# Designing a minibinder against a bacterial DUF5615 domain-containing protein

The target is a DUF5615 domain-containing protein from bacteria.

Target sequence: MRFLANENVPAAVVDRLRELGHDVAWIRVENPGWPDRKILQRAVTEDRILITFDKDFGALAFHAGLPASSGIILLRLNASSPEELATRVAAALESSITWAGCFAVVEDDRIRVRPLPGPRA

Starting binder sequence: QQKKREEDDEYINLFFEDPEALGYPVPPEQDEYYEYVAPGAPPGSYNPAEHRKRLRAIRKRRKKKQ

The two are predicted to dock like this:
């Protein structure tokens, strides 16, 4: 899959996903300090699922009129280390969930997924 | 910090259960979400009957608005 990792996503997560064969672009390296709107626009333009800790990307997807056709993964995991976080993210991505086009929240005990509405809203 | 997490949890719950309360219009035919057991979750942490109950409540609210 193709991902865009937001600035605060640890290197352990990015590295683990790349080791699994995913195409991961990383805001910390490529677009440091970008505002959230530009980050979401890049994710959509490049057809990358955004991985973030920032809940406000859901609001941008619904209110900015941007097509969120790529999808958003919000991480809400209480991992004790970046390596544990990477392991849990990788395990979640191995599940049979449709991530593209969805707003998904990955929590310690559950994953909730809602399809994003089209750009007409 | 605990207060921030509780506020974020409430926001996320509303986003899935009642997005209109946050000002996010969702078409009635798309007003549902899916819940899965996370890998490594403790036994009994996910209750599918409670999830279906929440979905039925959302659908009833939508039918009344129609």

Every structure and binding effect described here is predicted by computation, not measured.

## F15M

The first variant, F15M, is predicted to bind about as well as the starting design, which remains the incumbent. F15, on the binder's first helix, rests against target G58, F62 and F103 and makes a backbone hydrogen bond to target R114. Methionine keeps all of this, so the hydrophobic patch does not seem to need an aromatic ring.

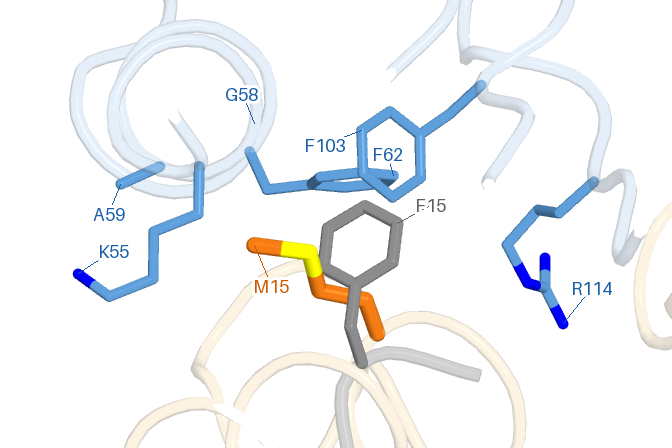
F15M near target G58, F62, F103 and R114, with the old side chain gray, the new one orange and target residues blue. Only one of the repeated predictions is pictured each time, with dashes for its possible hydrogen bonds; the text counts only contacts that most of the models share.

## P19K and Y34F

Predicted affinity decreases when P19K and Y34F are made together. In the incumbent, loop residue P19 leans on target R114, and Y34 pairs its strand backbone with target V113. The variant cannot be placed reliably on the target. Losing the proline could loosen the loop, and losing the tyrosine hydroxyl could also matter, but neither mutation is tested alone.

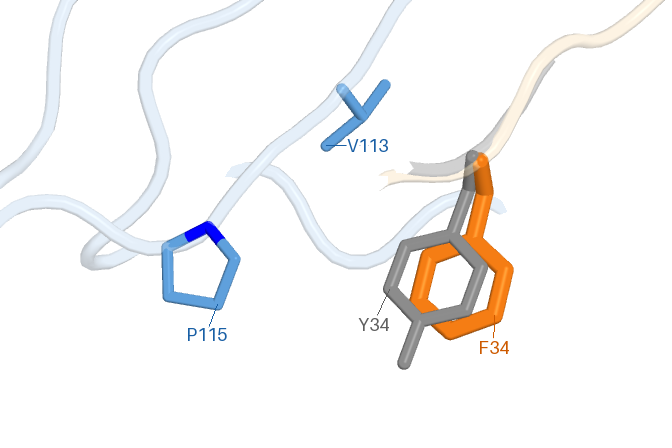
The Y34F mutation beside target V113 and P115.

## N13Q

N13Q leaves predicted binding essentially unchanged. On the first helix, N13 hydrogen-bonds to target R112, whereas the longer glutamine only grazes it. Binder K4 also stops crowding the similarly charged target K55. Either these changes offset each other or neither matters much, and the asparagine stays.

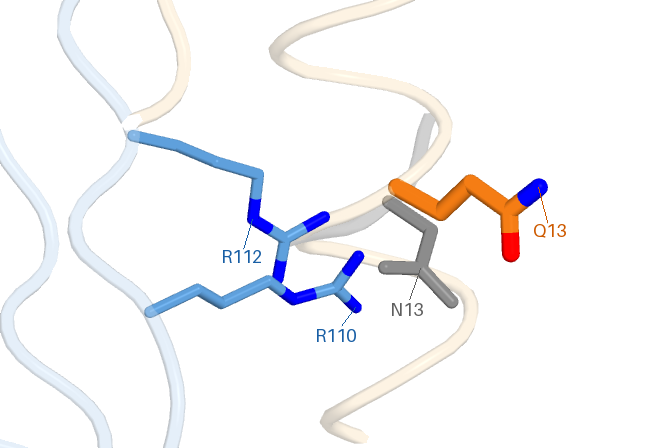
N13Q with target R110 and R112.

## E32K

The predicted effect of E32K is neutral, so it is not adopted. This loop position only skims target R114 and P115, with either side chain. Reversing a charge near an arginine might look costly, but the residue is probably too peripheral for that to count.

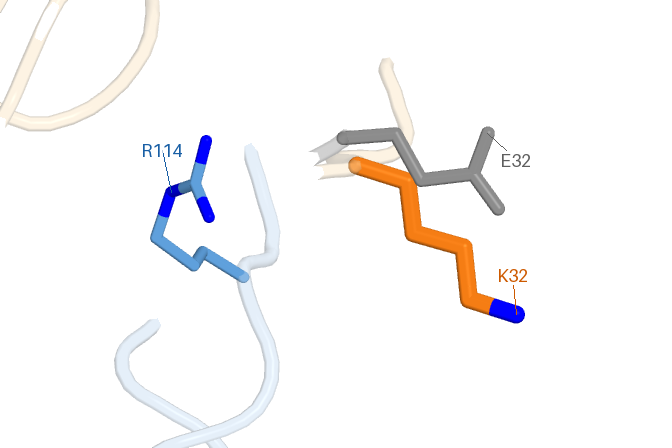
E32K near target R114.

## A41K

A41K performs on a par with the incumbent in silico and is set aside. A41, in the loop after the binder's strand, touches target D109. Lysine keeps the contact but forms no salt bridge, a reminder that neighbouring opposite charges do not necessarily pair up.

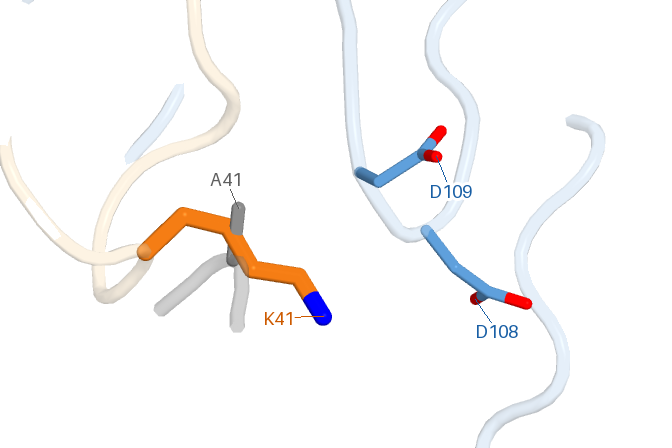
A41K beside target D108 and D109.

## Y24R

Y24R makes no appreciable difference to predicted affinity, and the tyrosine is retained. Y24 lies in a binder loop against target F62 and H63. Arginine gives up H63, but lies along target F62 and P117 and hydrogen-bonds to the backbone of A61 and F62. Elsewhere, binder F15 gains contact with target A59, while binder F16 loses its backbone bond to target R114. It looks like an even trade.

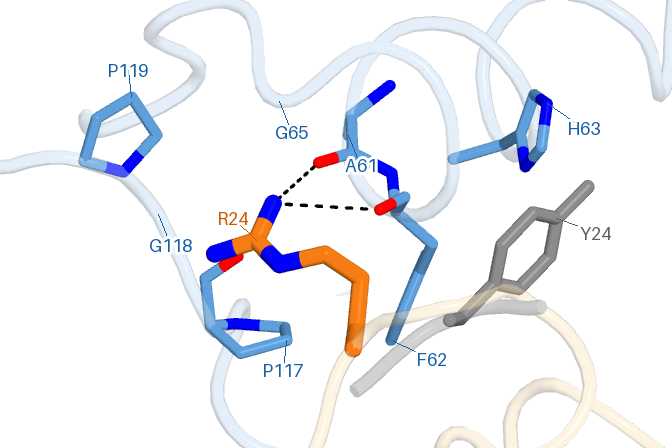
Y24R among target A61, F62, H63 and P117.

## Y24E

Glutamate at the same position, Y24E, is predicted to weaken binding. Where tyrosine covers target F62 and H63, the variant gives no dependable model of the complex. Tyrosine and arginine both have long side chains with flat ends, and both can donate hydrogen bonds. The shorter, acidic glutamate may simply be a poor partner for an aromatic surface edged with backbone carbonyls.

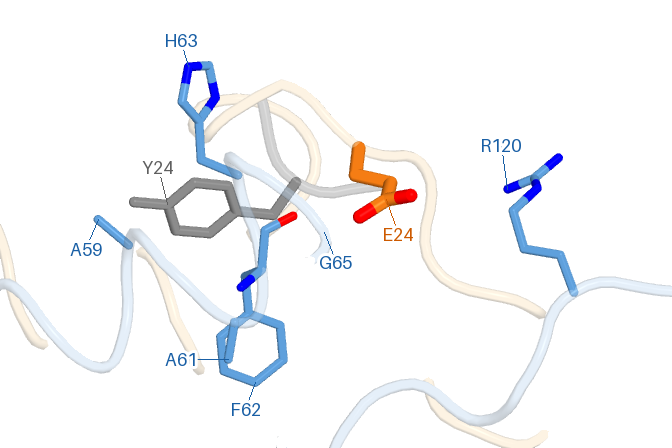
Y24E near target A59, A61, F62 and H63.

## F15V

F15V is expected to be a stronger binder and becomes the incumbent. Valine keeps the contacts with target F62 and F103 and the backbone bond to R114, but no longer reaches G58. The binder's loop moves in: Y24 now touches target G58 and hydrogen-bonds to the backbone of A59, and P25 meets target F62. Binder K4 also loses its unfavorable proximity to target K55.

The likely explanation is that a compact side chain makes room for the loop. That fits methionine, which still occupies the space by G58 and brings no predicted gain.

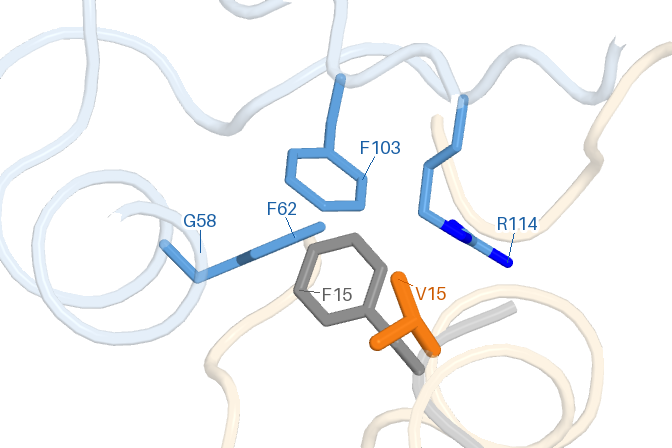
F15V against target G58, F62, F103 and R114.

## F16G

With F16G, predicted affinity decreases sharply. F16, on the first helix, nestles among target F103, V105, R112, V113 and R114, and its backbone hydrogen-bonds to R114. With glycine there is no trustworthy binding mode. Removing the ring presumably empties a central pocket, and glycine's flexibility may destabilize the helix as well.

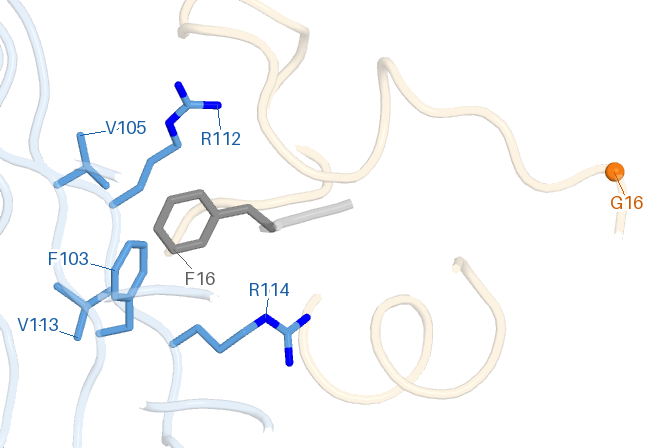
F16G, laid onto the incumbent's pose, with target F103, V105, R112, V113 and R114.

## V26T

V26T underperforms in silico. Loop residue V26 sits against target F62, while threonine loses that contact and only brushes target R114. Binder Y24 loses its hold on target G58 and A59, and binder P25 leaves F62, although binder Y11 gains a hydrogen bond to the A59 backbone. Threonine has nearly the shape of valine, so the likely problem is a hydroxyl replacing a methyl on a hydrophobic surface.

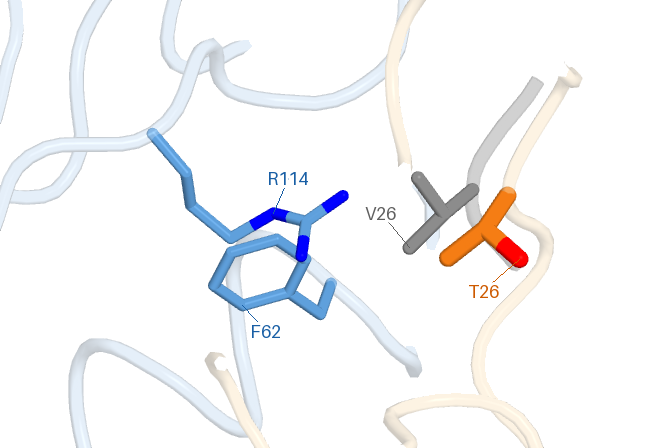
V26T near target F62 and R114.

## A38E

The predicted effect of A38E is negative. Just beyond the binder's strand, A38 makes a backbone-to-backbone hydrogen bond with target D109 and fits against D109 and R110. Glutamate loses the bond and retains only a glancing contact with D109. Binder P19, Y24 and P25 also lose contacts, which a new bond from binder Y11 to the target A59 backbone does not make up for. A larger, negative side chain is probably unwelcome beside the target's acidic E107–D109 loop.

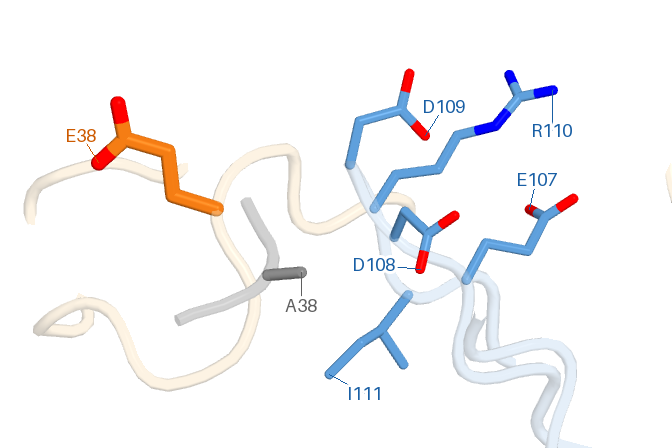
A38E beside target E107, D108, D109 and R110.

## P39A

P39A is expected to be a much weaker binder. In the incumbent, this loop proline rests on A91 and A92 of a target helix. With alanine, the position of the binder becomes uncertain. Proline supplies both a nonpolar ring and a constrained backbone, and either could help seat the end of the neighbouring strand.

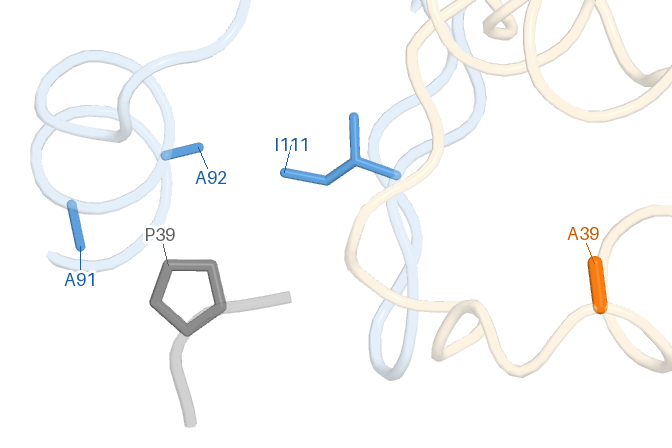
P39A, superposed on the incumbent's pose, with target A91, A92 and I111.

## Y11I

Predicted affinity decreases with Y11I. Both tyrosine and isoleucine touch target K55 from the first helix, so the local contacts do not explain the result. The differences lie elsewhere: binder R5 loses a hydrogen bond to target N78 and binder P19 leaves target R114, although binder D9 escapes the like charge of target E107. A β-branched residue may shift how the helix sits.

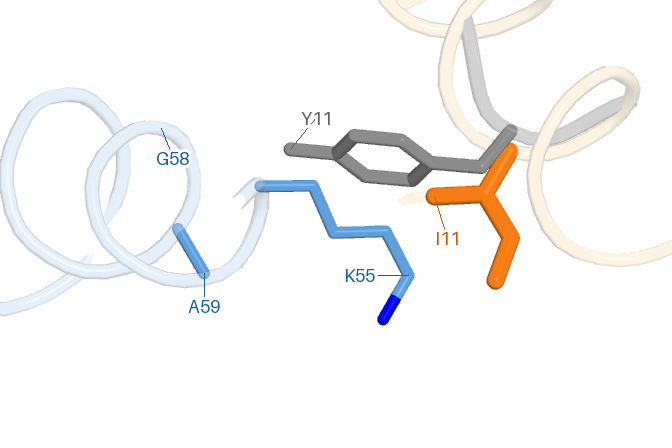
Y11I near target K55, G58 and A59.

## P39R

P39R is predicted to weaken binding, though less severely than P39A. The proline's fit against target A91 and A92 again gives way to an uncertain complex. Since a small and a large replacement both fall short, proline's particular shape or rigidity seems to matter more than bulk.

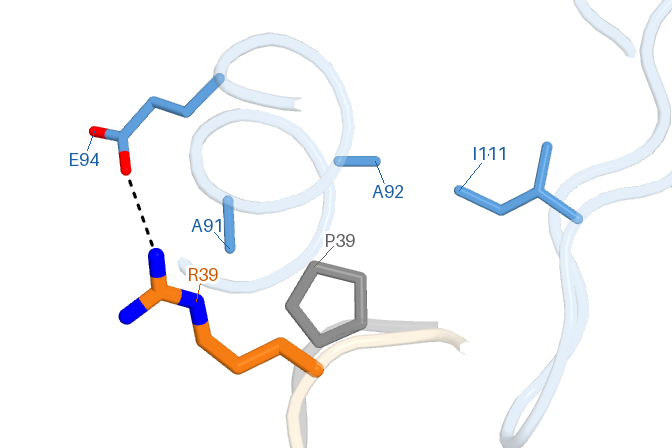
P39R near target A91, A92, E94 and I111.

## F16N

The predicted effect of F16N is strongly negative. As with glycine, no convincing complex emerges once the ring is gone from the site lined by target F103, V105 and R112 through R114. Asparagine restores some volume, but it is polar and still short. Together, the two variants suggest that this pocket needs a large hydrophobic group.

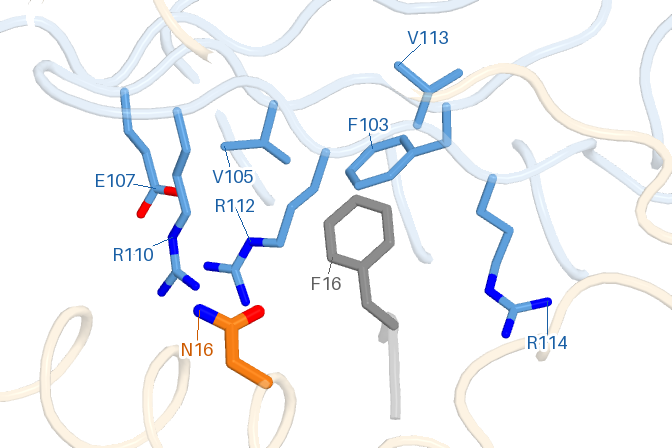
F16N, laid onto the incumbent's pose, with target F103, V105, R112, V113 and R114.

## V37Q

V37Q outperforms the incumbent in silico by a wide margin and replaces it, joining F15V. Valine and glutamine at this strand position both make only marginal contact with target D109 and R110, so direct contacts do not account for the gain.

Nearby, the backbone of binder P39 gains a hydrogen bond to target R88, and binder Y46 settles against target R110. Meanwhile, the contacts of binder R5, Y33 and Y36 with target N78, R114 and I111, respectively, disappear. Glutamine may act indirectly, by adjusting the strand and the loop that follows it.

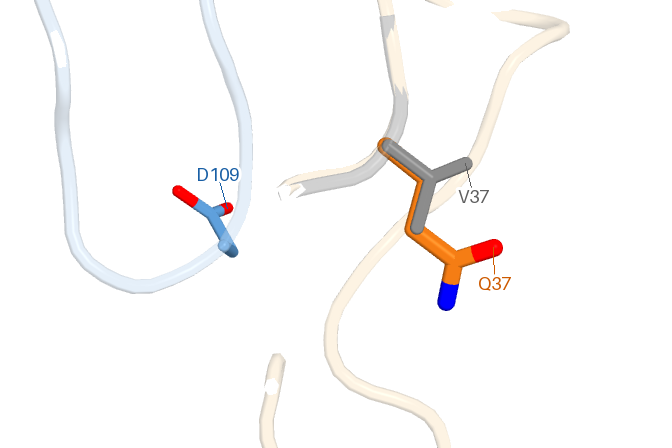
V37Q beside target D109.

## Y11F and I12L

The variant combining Y11F and I12L is expected to be a weaker binder. On the first helix, position 11 shifts from target K55 to G58 and A59. Leucine at 12 keeps isoleucine's contacts with target L74, R76 and V105 and adds F103. However, binder D8 loses its salt bridge to target R76, and binder Y24 trades target H63 for P117. The added hydrophobic contact may not compensate for those losses, and the two mutations cannot be judged separately.

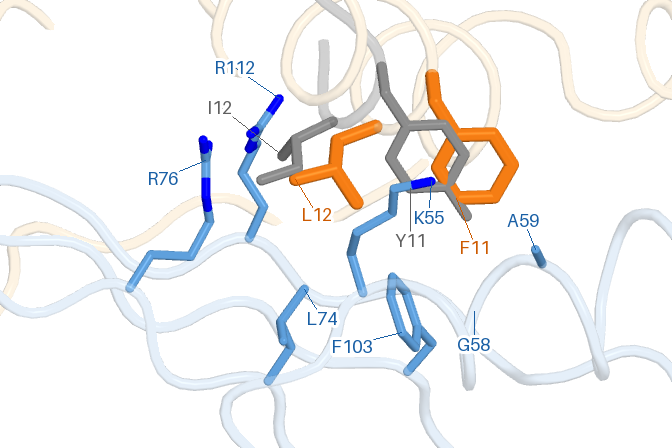
Y11F and I12L with target K55, G58, A59, L74, R76 and F103.

## D9Q and E10L

Together, D9Q and E10L are predicted to strengthen binding, and both enter the incumbent. D9, on the first helix, forms a salt bridge with target R76 but sits close to the negative target E107. Glutamine gives up the salt bridge and hydrogen-bonds to E107 instead. Position 10 has no consistent target contact as either glutamate or leucine. Binder Y11 gains a hydrogen bond to the target K55 backbone, while binder D8 and I12 lose some packing against target K55 and L74.

Turning a repulsion into a hydrogen bond is a plausible explanation, but leucine could also help by stabilizing the helix, so neither mutation can take the credit alone.

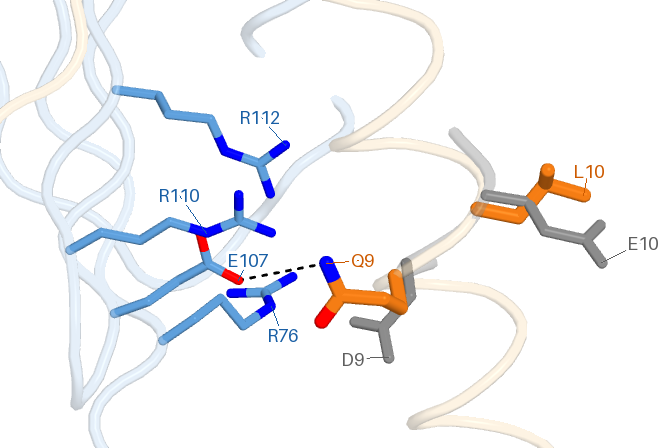
D9Q and E10L near target R76, E107, R110 and R112.

## The final design

The best design of the run carries D9Q, E10L, F15V and V37Q. It is expected to be a much stronger binder than the starting design, and its interface is predicted with confidence.

Final binder sequence: QQKKREEDQLYINLVFEDPEALGYPVPPEQDEYYEYQAPGAPPGSYNPAEHRKRLRAIRKRRKKKQ

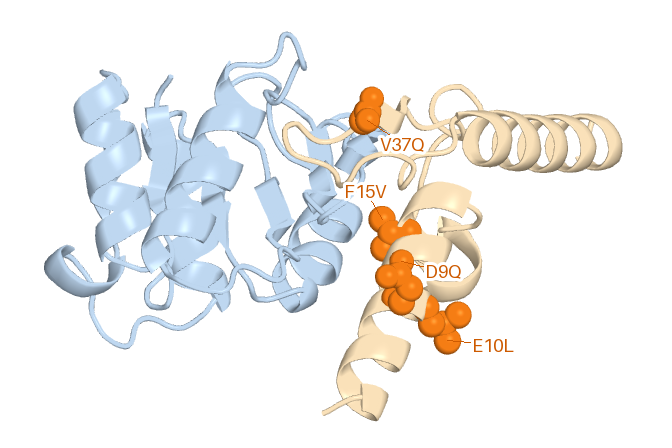
The final complex, with the target pale blue, the binder pale orange and the side chains that differ from the start as orange spheres.

## What this target wants from a binder

The predictions favor a large hydrophobic anchor at binder position 16, here phenylalanine, filling the site around target F103, V105 and R112 through R114. Beside it they favor compact valine at 15, which appears to let binder Y24, P25 and V26 cover the target surface around F62. Position 24 accepts tyrosine or arginine, and 26 does better with valine than with its polar counterpart.

The modelled interface also relies on backbone pairing, from binder Y34, Y36 and A38 to target V113, I111 and D109, with a salt bridge from binder E35 to target R110. Along this stretch, the predictions favor glutamine at 37, a small uncharged residue at 38, and proline at 39 against target A91 and A92.

On the first helix, the preferred arrangement keeps Y11 against target K55 and D8 paired with target K55 and R76. It places neutral glutamine at 9 beside target E107, though this is tested only together with L10. Lysine at 32 or 41 brings no predicted benefit. The changes to avoid are small or polar residues at 16, replacing the proline at 39, isoleucine at 11, threonine at 26, and glutamate at 24 or 38.